# Side chains at the interface of a glutathione transferase minibinder

The target was a glutathione transferase, from an enzyme family known for attaching glutathione to reactive compounds.

Target sequence: MIKIHHLGHSQSERILWLCEELGLPYRLQHYTRDPVTRLSPPELLALHPLGAAPVLEDGDLLLAESAAIVEYLIGRHGAGRLKPGPEHPDYAAFLYCWFHFANGNLQPTLLRFMTVGRATAGSDHPVLAATRDRFARLMALIEARLAEVPWLAGEDFSAADIMNVFSLTTMRLFMPVDLAPYPNIRAYLQRIGERPAYRRAMAKGDPDLVPLLS

Starting binder, 69 residues: GPGNMTQEEMDEFFALLYQLVKGDIDEESKERLKELLKKYFGPDRFVLAEPLVDDADALIAFIAEAQRF

The two are predicted to dock like this:
Amino acid sequence: MIKIHHLGHSQSERILWLCEELGLPYRLQHYTRDPVTRLSPPELLALHPLGAAPVLEDGDLLLAESAAIVEYLIGRHGAGRLKPGPEHPDYAAFLYCWFHFANGNLQPTLLRFMTVGRATAGSDHPVLAATRDRFARLMALIEARLAEVPWLAGEDFSAADIMNVFSLTTMRLFMPVDLAPYPNIRAYLQRIGERPAYRRAMAKGDPDLVPLLS
Amino acid sequence: GPGNMTQEEMDEFFALLYQLVKGDIDEESKERLKELLKKYFGPDRFVLAEPLVDDADALIAFIAEAQRF
Repeated sequence: MIKIHHLGHSQSERILWLCEELGLPYRLQHYTRDPVTRLSPPELLALHPLGAAPVLEDGDLLLAESAAIVEYLIGRHGAGRLKPGPEHPDYAAFLYCWFHFANGNLQPTLLRFMTVGRATAGSDHPVLAATRDRFARLMALIEARLAEVPWLAGEDFSAADIMNVFSLTTMRLFMPVDLAPYPNIRAYLQRIGERPAYRRAMAKGDPDLVPLLS
Repeated sequence: GPGNMTQEEMDEFFALLYQLVKGDIDEESKERLKELLKKYFGPDRFVLAEPLVDDADALIAFIAEAQRF
């Protein structure tokens, strides 16, 4: 039996969404961020040495790292769905860029931008300007990509979308980003919001949150 | 990481972070917070975290980055 340890307002929404897209049965254990610090609560942090959400249980297996959990679920329970195979024309874009883009570039750059912004008190420190510029370059890459294809890895919705949408939506609760310069991203997020599985996942994981699709 | 801390230490850690955020932390408690930060981050990353005990917002963001959001 799959059990998802889900922290509210966190990247662990990816795992709920993947399970809804695949039609996988799962049990949900919900954790609430500390009301003052907004950090993960101690009981979640104790589940795994990485000290991060999500954490997955599947029988005797305890897994962490959201991209690894996604790969595990697709391979073990999803029959390879939502991942282009080696002969698919979108294979290379999925595997060598857009699936890994989320945890390798987008999320860590936005987190760094938040940390530096708070550490500099919002002044025009050169390090803050550099982090802002790097984030803006990543947003421009996504915007340009979505001018050419409907989903990040190509013509079909895939796990690359599941991995990246968190940083374009829910993370904005913590680091506001104006999407007005990015019409293709805005249109993309509307397409995401139309997916019944996305709506079910957000309703189950964060029922009091109106998804930040605009 | 949190795997280097007992449940009691984690509870104390969050209580001290709360005091810091509210501005109620005294110097003795701030030194204890530094001890727990060293356990949480290890000695190498503690060097980066230690000065942030004087800036609650920055310290919380630094910890949040380590928790990977």

The site had two main parts: a target loop carrying V36, T37, L39 and S40, which led into helical P42 and L45, and a helical surface bearing L111, R112, M114, T115 and R118, with F166 and F174 nearby. Binder helix 1 lay against the first part, while helix 4 and the tail after it reached both.

Every structure and every change in binding described here was computed, not measured. Each design was made from the running best and compared with it.

## 1. Y18R

In helix 1 of the starting binder, Y18 rested against target V36. With arginine there, predicted binding was about the same, and the start remained the running best. The binder took a different pose, in which R18 hydrogen-bonded to the backbone of target R118 and touched A119, T120 and A121, apparently trading one arrangement for a comparable one.

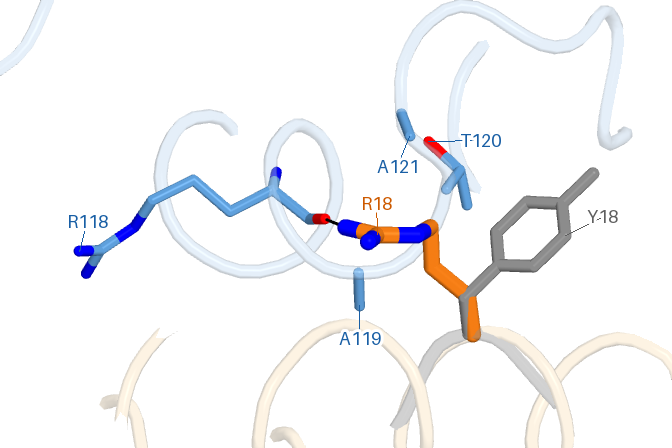
Y18R near target R118, A119, T120 and A121, with the old binder laid onto the new pose, the old side chain gray, the new one orange and target residues blue. These views use one predicted model apiece and draw its polar contacts as dashes; the text goes by what most predictions agree on, which may be fewer bonds.

## 2. D57A+F62I

Both mutations fell in helix 4, where D57 grazed target R118 and F62 lay against T115. The pair was predicted to weaken binding and was dropped. The variant could not be placed reliably on the target. Losing the aromatic ring may have cost packing, but the two mutations were not separated.

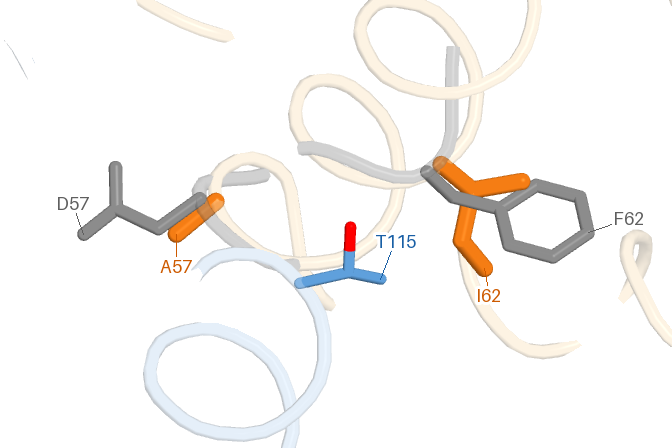
D57A+F62I, with target T115.

## 3. F14Y

This mutation added a hydroxyl to a helix 1 ring that contacted target L39, P42 and L45. Predicted binding was stronger, making this design the running best. Y14 sat against L39, S40 and P42 and hydrogen-bonded to the S40 backbone. Loops often leave backbone groups free for such bonds, and this one probably outweighed losses elsewhere: binder F69 gave up its backbone bond with target Q11 and its contact with F166.

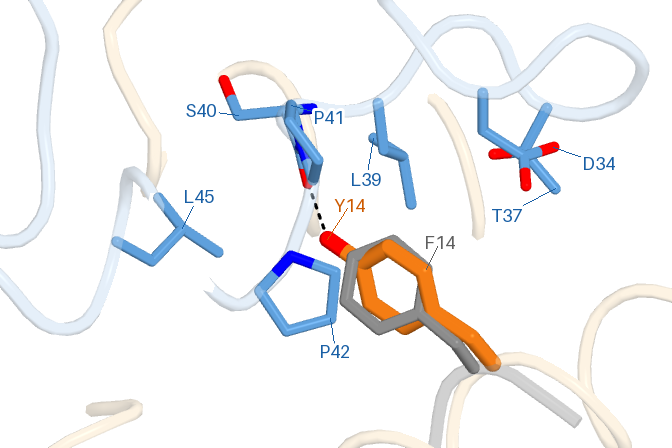
F14Y among target residues including L39, S40, P42 and L45.

## 4. L17Y

L17, also in helix 1, made only glancing contact with target T37 and L39. Tyrosine made predicted binding far weaker, so leucine stayed. No dependable pose emerged. The larger ring may have crowded the target loop or disturbed the binder's own packing, since light contact does not imply spare room.

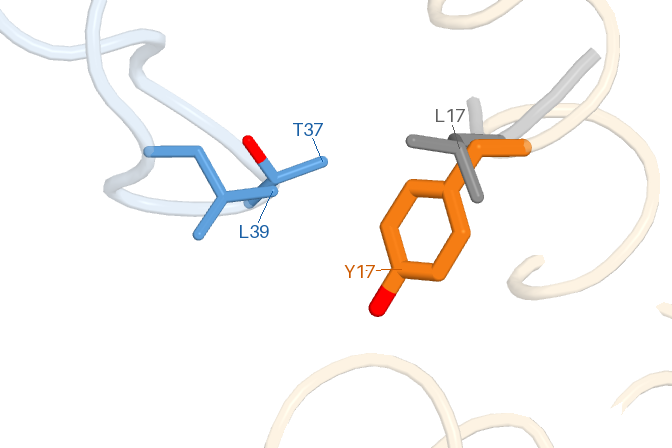
L17Y beside target T37 and L39.

## 5. Q67L

Q67 in helix 4 touched target L39 and L45 and hydrogen-bonded to the S40 backbone. Leucine was predicted to weaken binding and was not kept. In an altered pose, L67 met target R38 and L39. A hydrocarbon side chain cannot form the hydrogen bond, which may have helped position the binder.

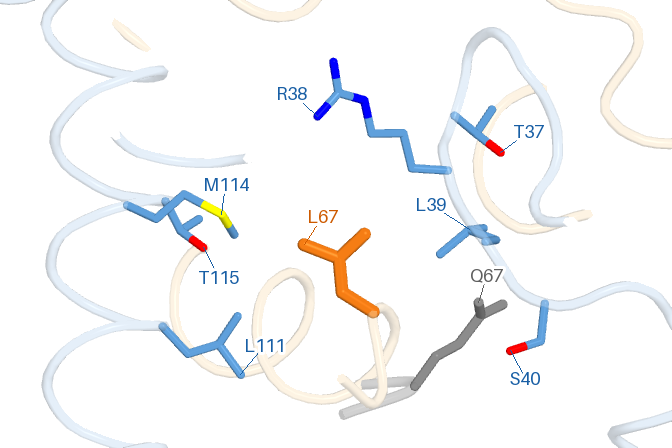
Q67L with target residues including R38, L39 and S40.

## 6. P2A

Near the binder's N-terminus, loop residue P2 leaned on target L45. Predicted binding was weaker with alanine, and proline was retained. The pose changed, leaving A2 only brushing target D34 and L39. Proline restricts the backbone, so it plausibly held this end of the chain against L45.

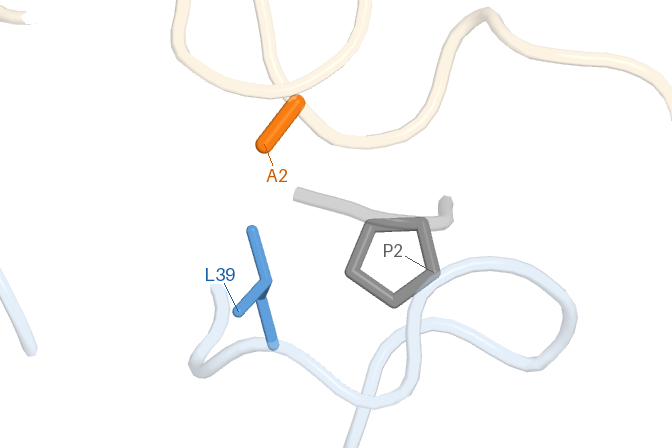
P2A near target L39, with the old binder laid onto the new pose.

## 7. E65Q

Binder E65, in helix 4, contacted target L111, formed a salt bridge with R112 and hydrogen-bonded to T115. The mutation to glutamine was predicted to weaken binding, leaving the running best unchanged. The binder shifted, and Q65 found no consistent partner. Because the two side chains are nearly the same size, the negative charge facing R112 was probably what mattered.

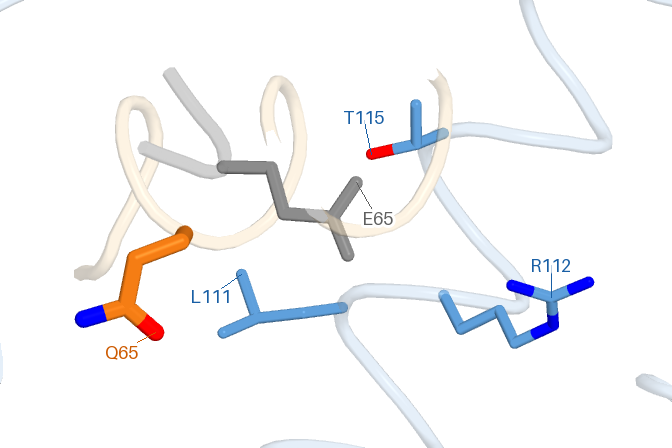
E65Q with target L111, R112 and T115.

## 8. A61G+A64V

In helix 4, A61 fitted against target T115 and R118, while A64 just reached L39. Together the mutations gave weaker predicted binding, and neither was carried forward. The pose was uncertain. Glycine removes a packing methyl group, and both glycine and valine favor helices less than alanine does, so either could have been responsible.

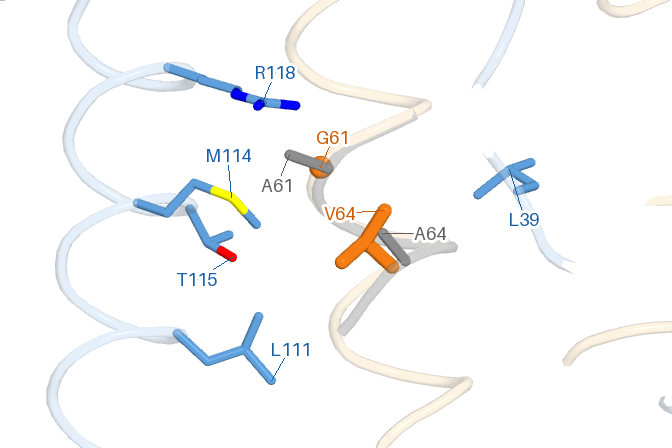
A61G+A64V laid onto the earlier pose, near target residues including L39, T115 and R118.

## 9. Y18R

Y18, the helix 1 neighbor of target V36, was again mutated to arginine, now in a binder carrying Y14. This time predicted binding was stronger, and the design became the running best. R18 kept the V36 contact and formed a salt bridge with target D34, while binder K22 also settled against V36.

Arginine suits such a spot, offering a long stem to valine and a positive tip to aspartate. Only F14Y distinguished this design from design 1, so Y14 may have steadied the pose in which R18 could reach D34.

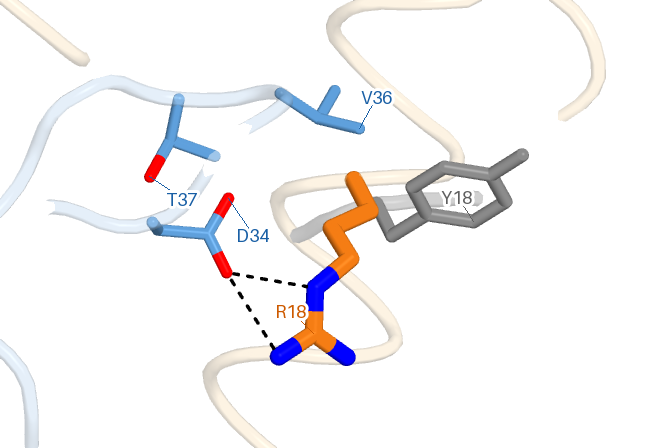
Y18R with target D34, V36 and T37.

## 10. Q67W

In the running best, Q67 touched target L39 and L45 and hydrogen-bonded to both the backbone and side chain of S40. Tryptophan was predicted to weaken binding greatly and was discarded. W67 contacted target R38, L39, L111, M114 and F174 in a different pose. That broad packing apparently could not replace the specific bonds to S40.

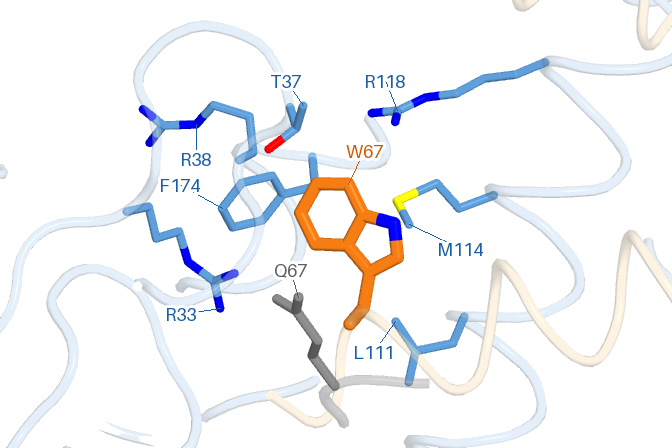
Q67W among target residues including R38, L111, M114 and F174.

## 11. M10L

M10 in helix 1 lay against target P42. With leucine, predicted binding was weaker, so methionine stayed. L10 still touched P42, although binder A58 lost its contact with target A119. The local contacts do not explain the result.

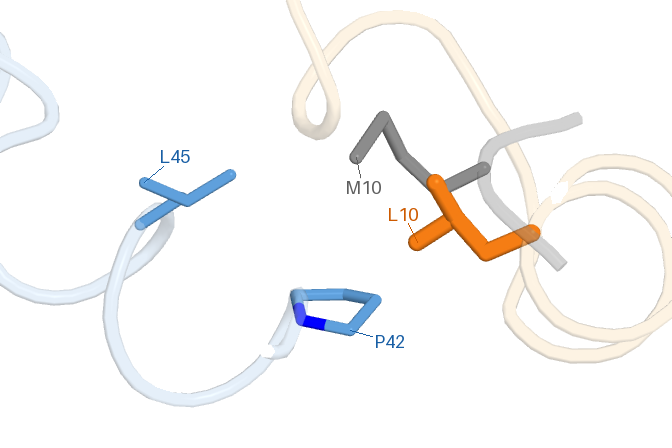
M10L beside target P42 and L45.

## 12. Y14F+D57W

Binder Y14 contacted target L39, S40 and P42 and bonded to the S40 backbone, while D57 skimmed R118. Predicted binding was much weaker for the double mutant, and the running best stood. F14 retained the packing and added target D34, but lacked the hydrogen bond. W57 made only marginal contact with target V36, T37 and R118, and binder Q67 gained packing against S40. A cost for removing the hydroxyl would agree with design 3, though the bulky tryptophan may have contributed.

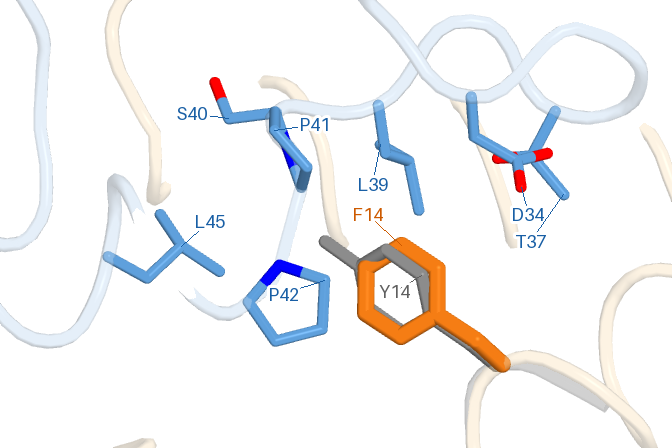
Y14F with target residues including D34, L39, S40 and P42.

## 13. Q67E

Here a carboxylate replaced the amide of Q67, which bonded to target S40 and touched L39 and L45. Predicted binding became far weaker, and the mutation was dropped. There was no reliable pose to inspect. Glutamate has glutamine's shape but is charged and lacks its hydrogen-bond donor, suggesting that shape alone was insufficient.

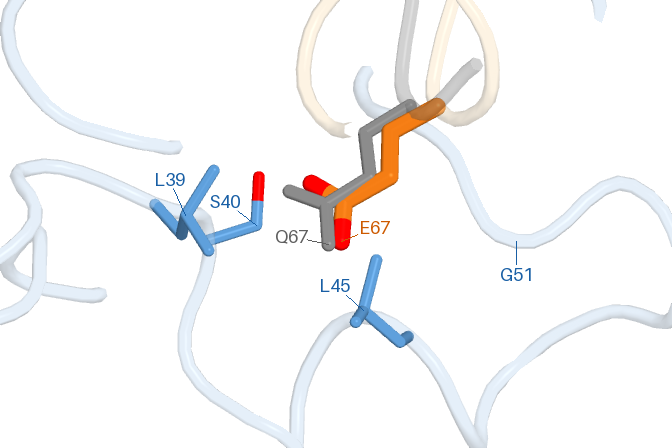
Q67E laid onto the earlier pose, with target L39, S40, L45 and G51.

## 14. Q67Y

Tyrosine next replaced the same glutamine beside target L39, S40 and L45. It was predicted to weaken binding sharply, so Q67 remained. The binder's placement was unresolved. Tyrosine can hydrogen-bond, but its rigid ring probably could not put the hydroxyl where the amide had been.

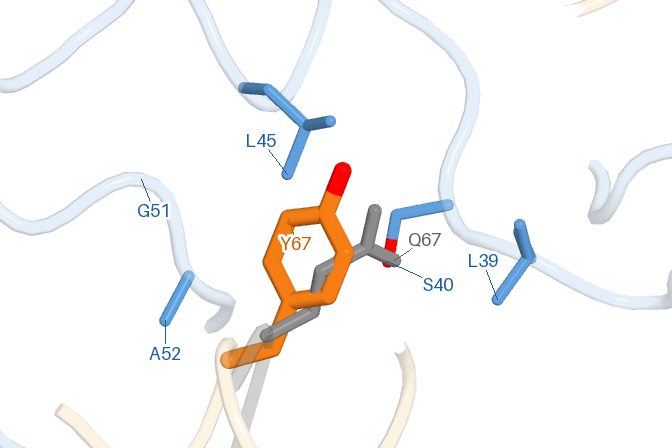
Q67Y laid onto the earlier pose, with target L39, S40, L45, G51 and A52.

## 15. D55N+F69I

Binder loop residue D55 lightly touched target R118 and A119. The C-terminal F69 nestled among target L111, M114, M171 and F174, with its backbone bonded to R33. The pair was predicted to strengthen binding and joined the running best.

N55 hydrogen-bonded to the R118 backbone. I69 kept the R33 bond and most of the hydrophobic contacts, exchanging M171 for F166. Elsewhere, binder A61 gained a backbone bond to target T115, and binder E65 added packing against R112. Binder Q67 lost its bond to the S40 side chain, and R68 its backbone bond to target Q11. Asparagine can donate to a backbone carbonyl, and isoleucine may have fitted the hydrophobic patch better, but neither was tested alone.

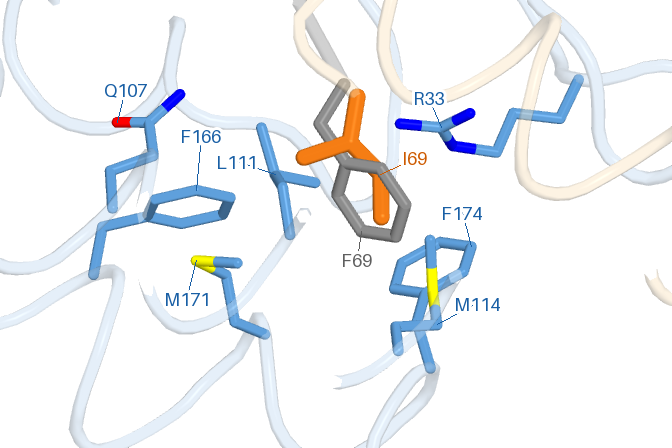
F69I among target residues including R33, L111, M114, F166, M171 and F174.

## 16. Q67M

Binder Q67 now bonded to the backbone of target S40 and rested against L45. Methionine left predicted binding far weaker and was not adopted. No trustworthy pose was found. Methionine is flexible and similar in size, so the result again pointed to a need for the amide.

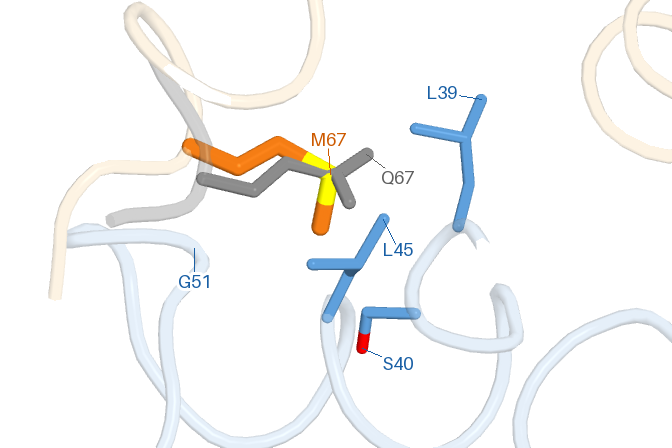
Q67M laid onto the earlier pose, with target L39, S40, L45 and G51.

## What the target wants from a binder

The overall best was design 15, carrying F14Y+Y18R+D55N+F69I. Its predicted binding was far stronger than that of the start, and its interface was modelled with confidence.

Final sequence: GPGNMTQEEMDEFYALLRQLVKGDIDEESKERLKELLKKYFGPDRFVLAEPLVDNADALIAFIAEAQRI

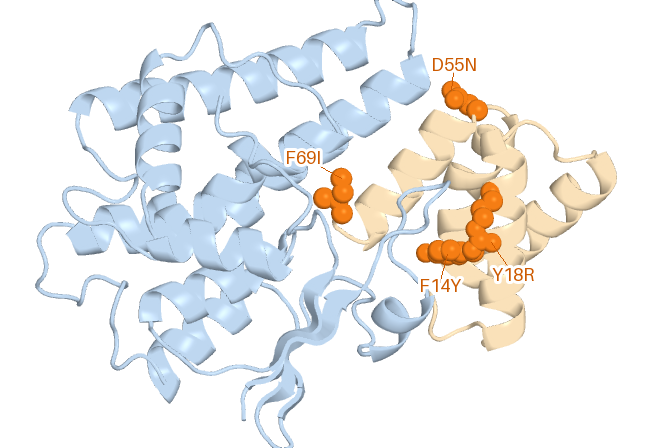
The whole final complex, with the target pale blue, the binder pale orange and side chains that differ from the start as orange spheres.

Along the target loop, the predictions favored precise polar contacts surrounded by packing. Binder Y14 and Q67 both bonded to the S40 backbone, and with Y14 present, R18 paired with target D34. Binder P2 and M10 covered target L45 and P42, V21 and K22 met V36, and I60 and I63 met L39.

On the helical surface, they favored a negative charge at binder position 65, facing target R112. They also favored, as a pair, an amide at 55 near the R118 backbone and isoleucine at 69 in the hydrophobic patch. The small binder A61 sat close against target T115.

The predictions argued against replacing Q67, where all five alternatives weakened modelled binding, and against neutralizing binder E65 or introducing L17Y, P2A or M10L. D57A+F62I, A61G+A64V and Y14F+D57W were disfavored as pairs.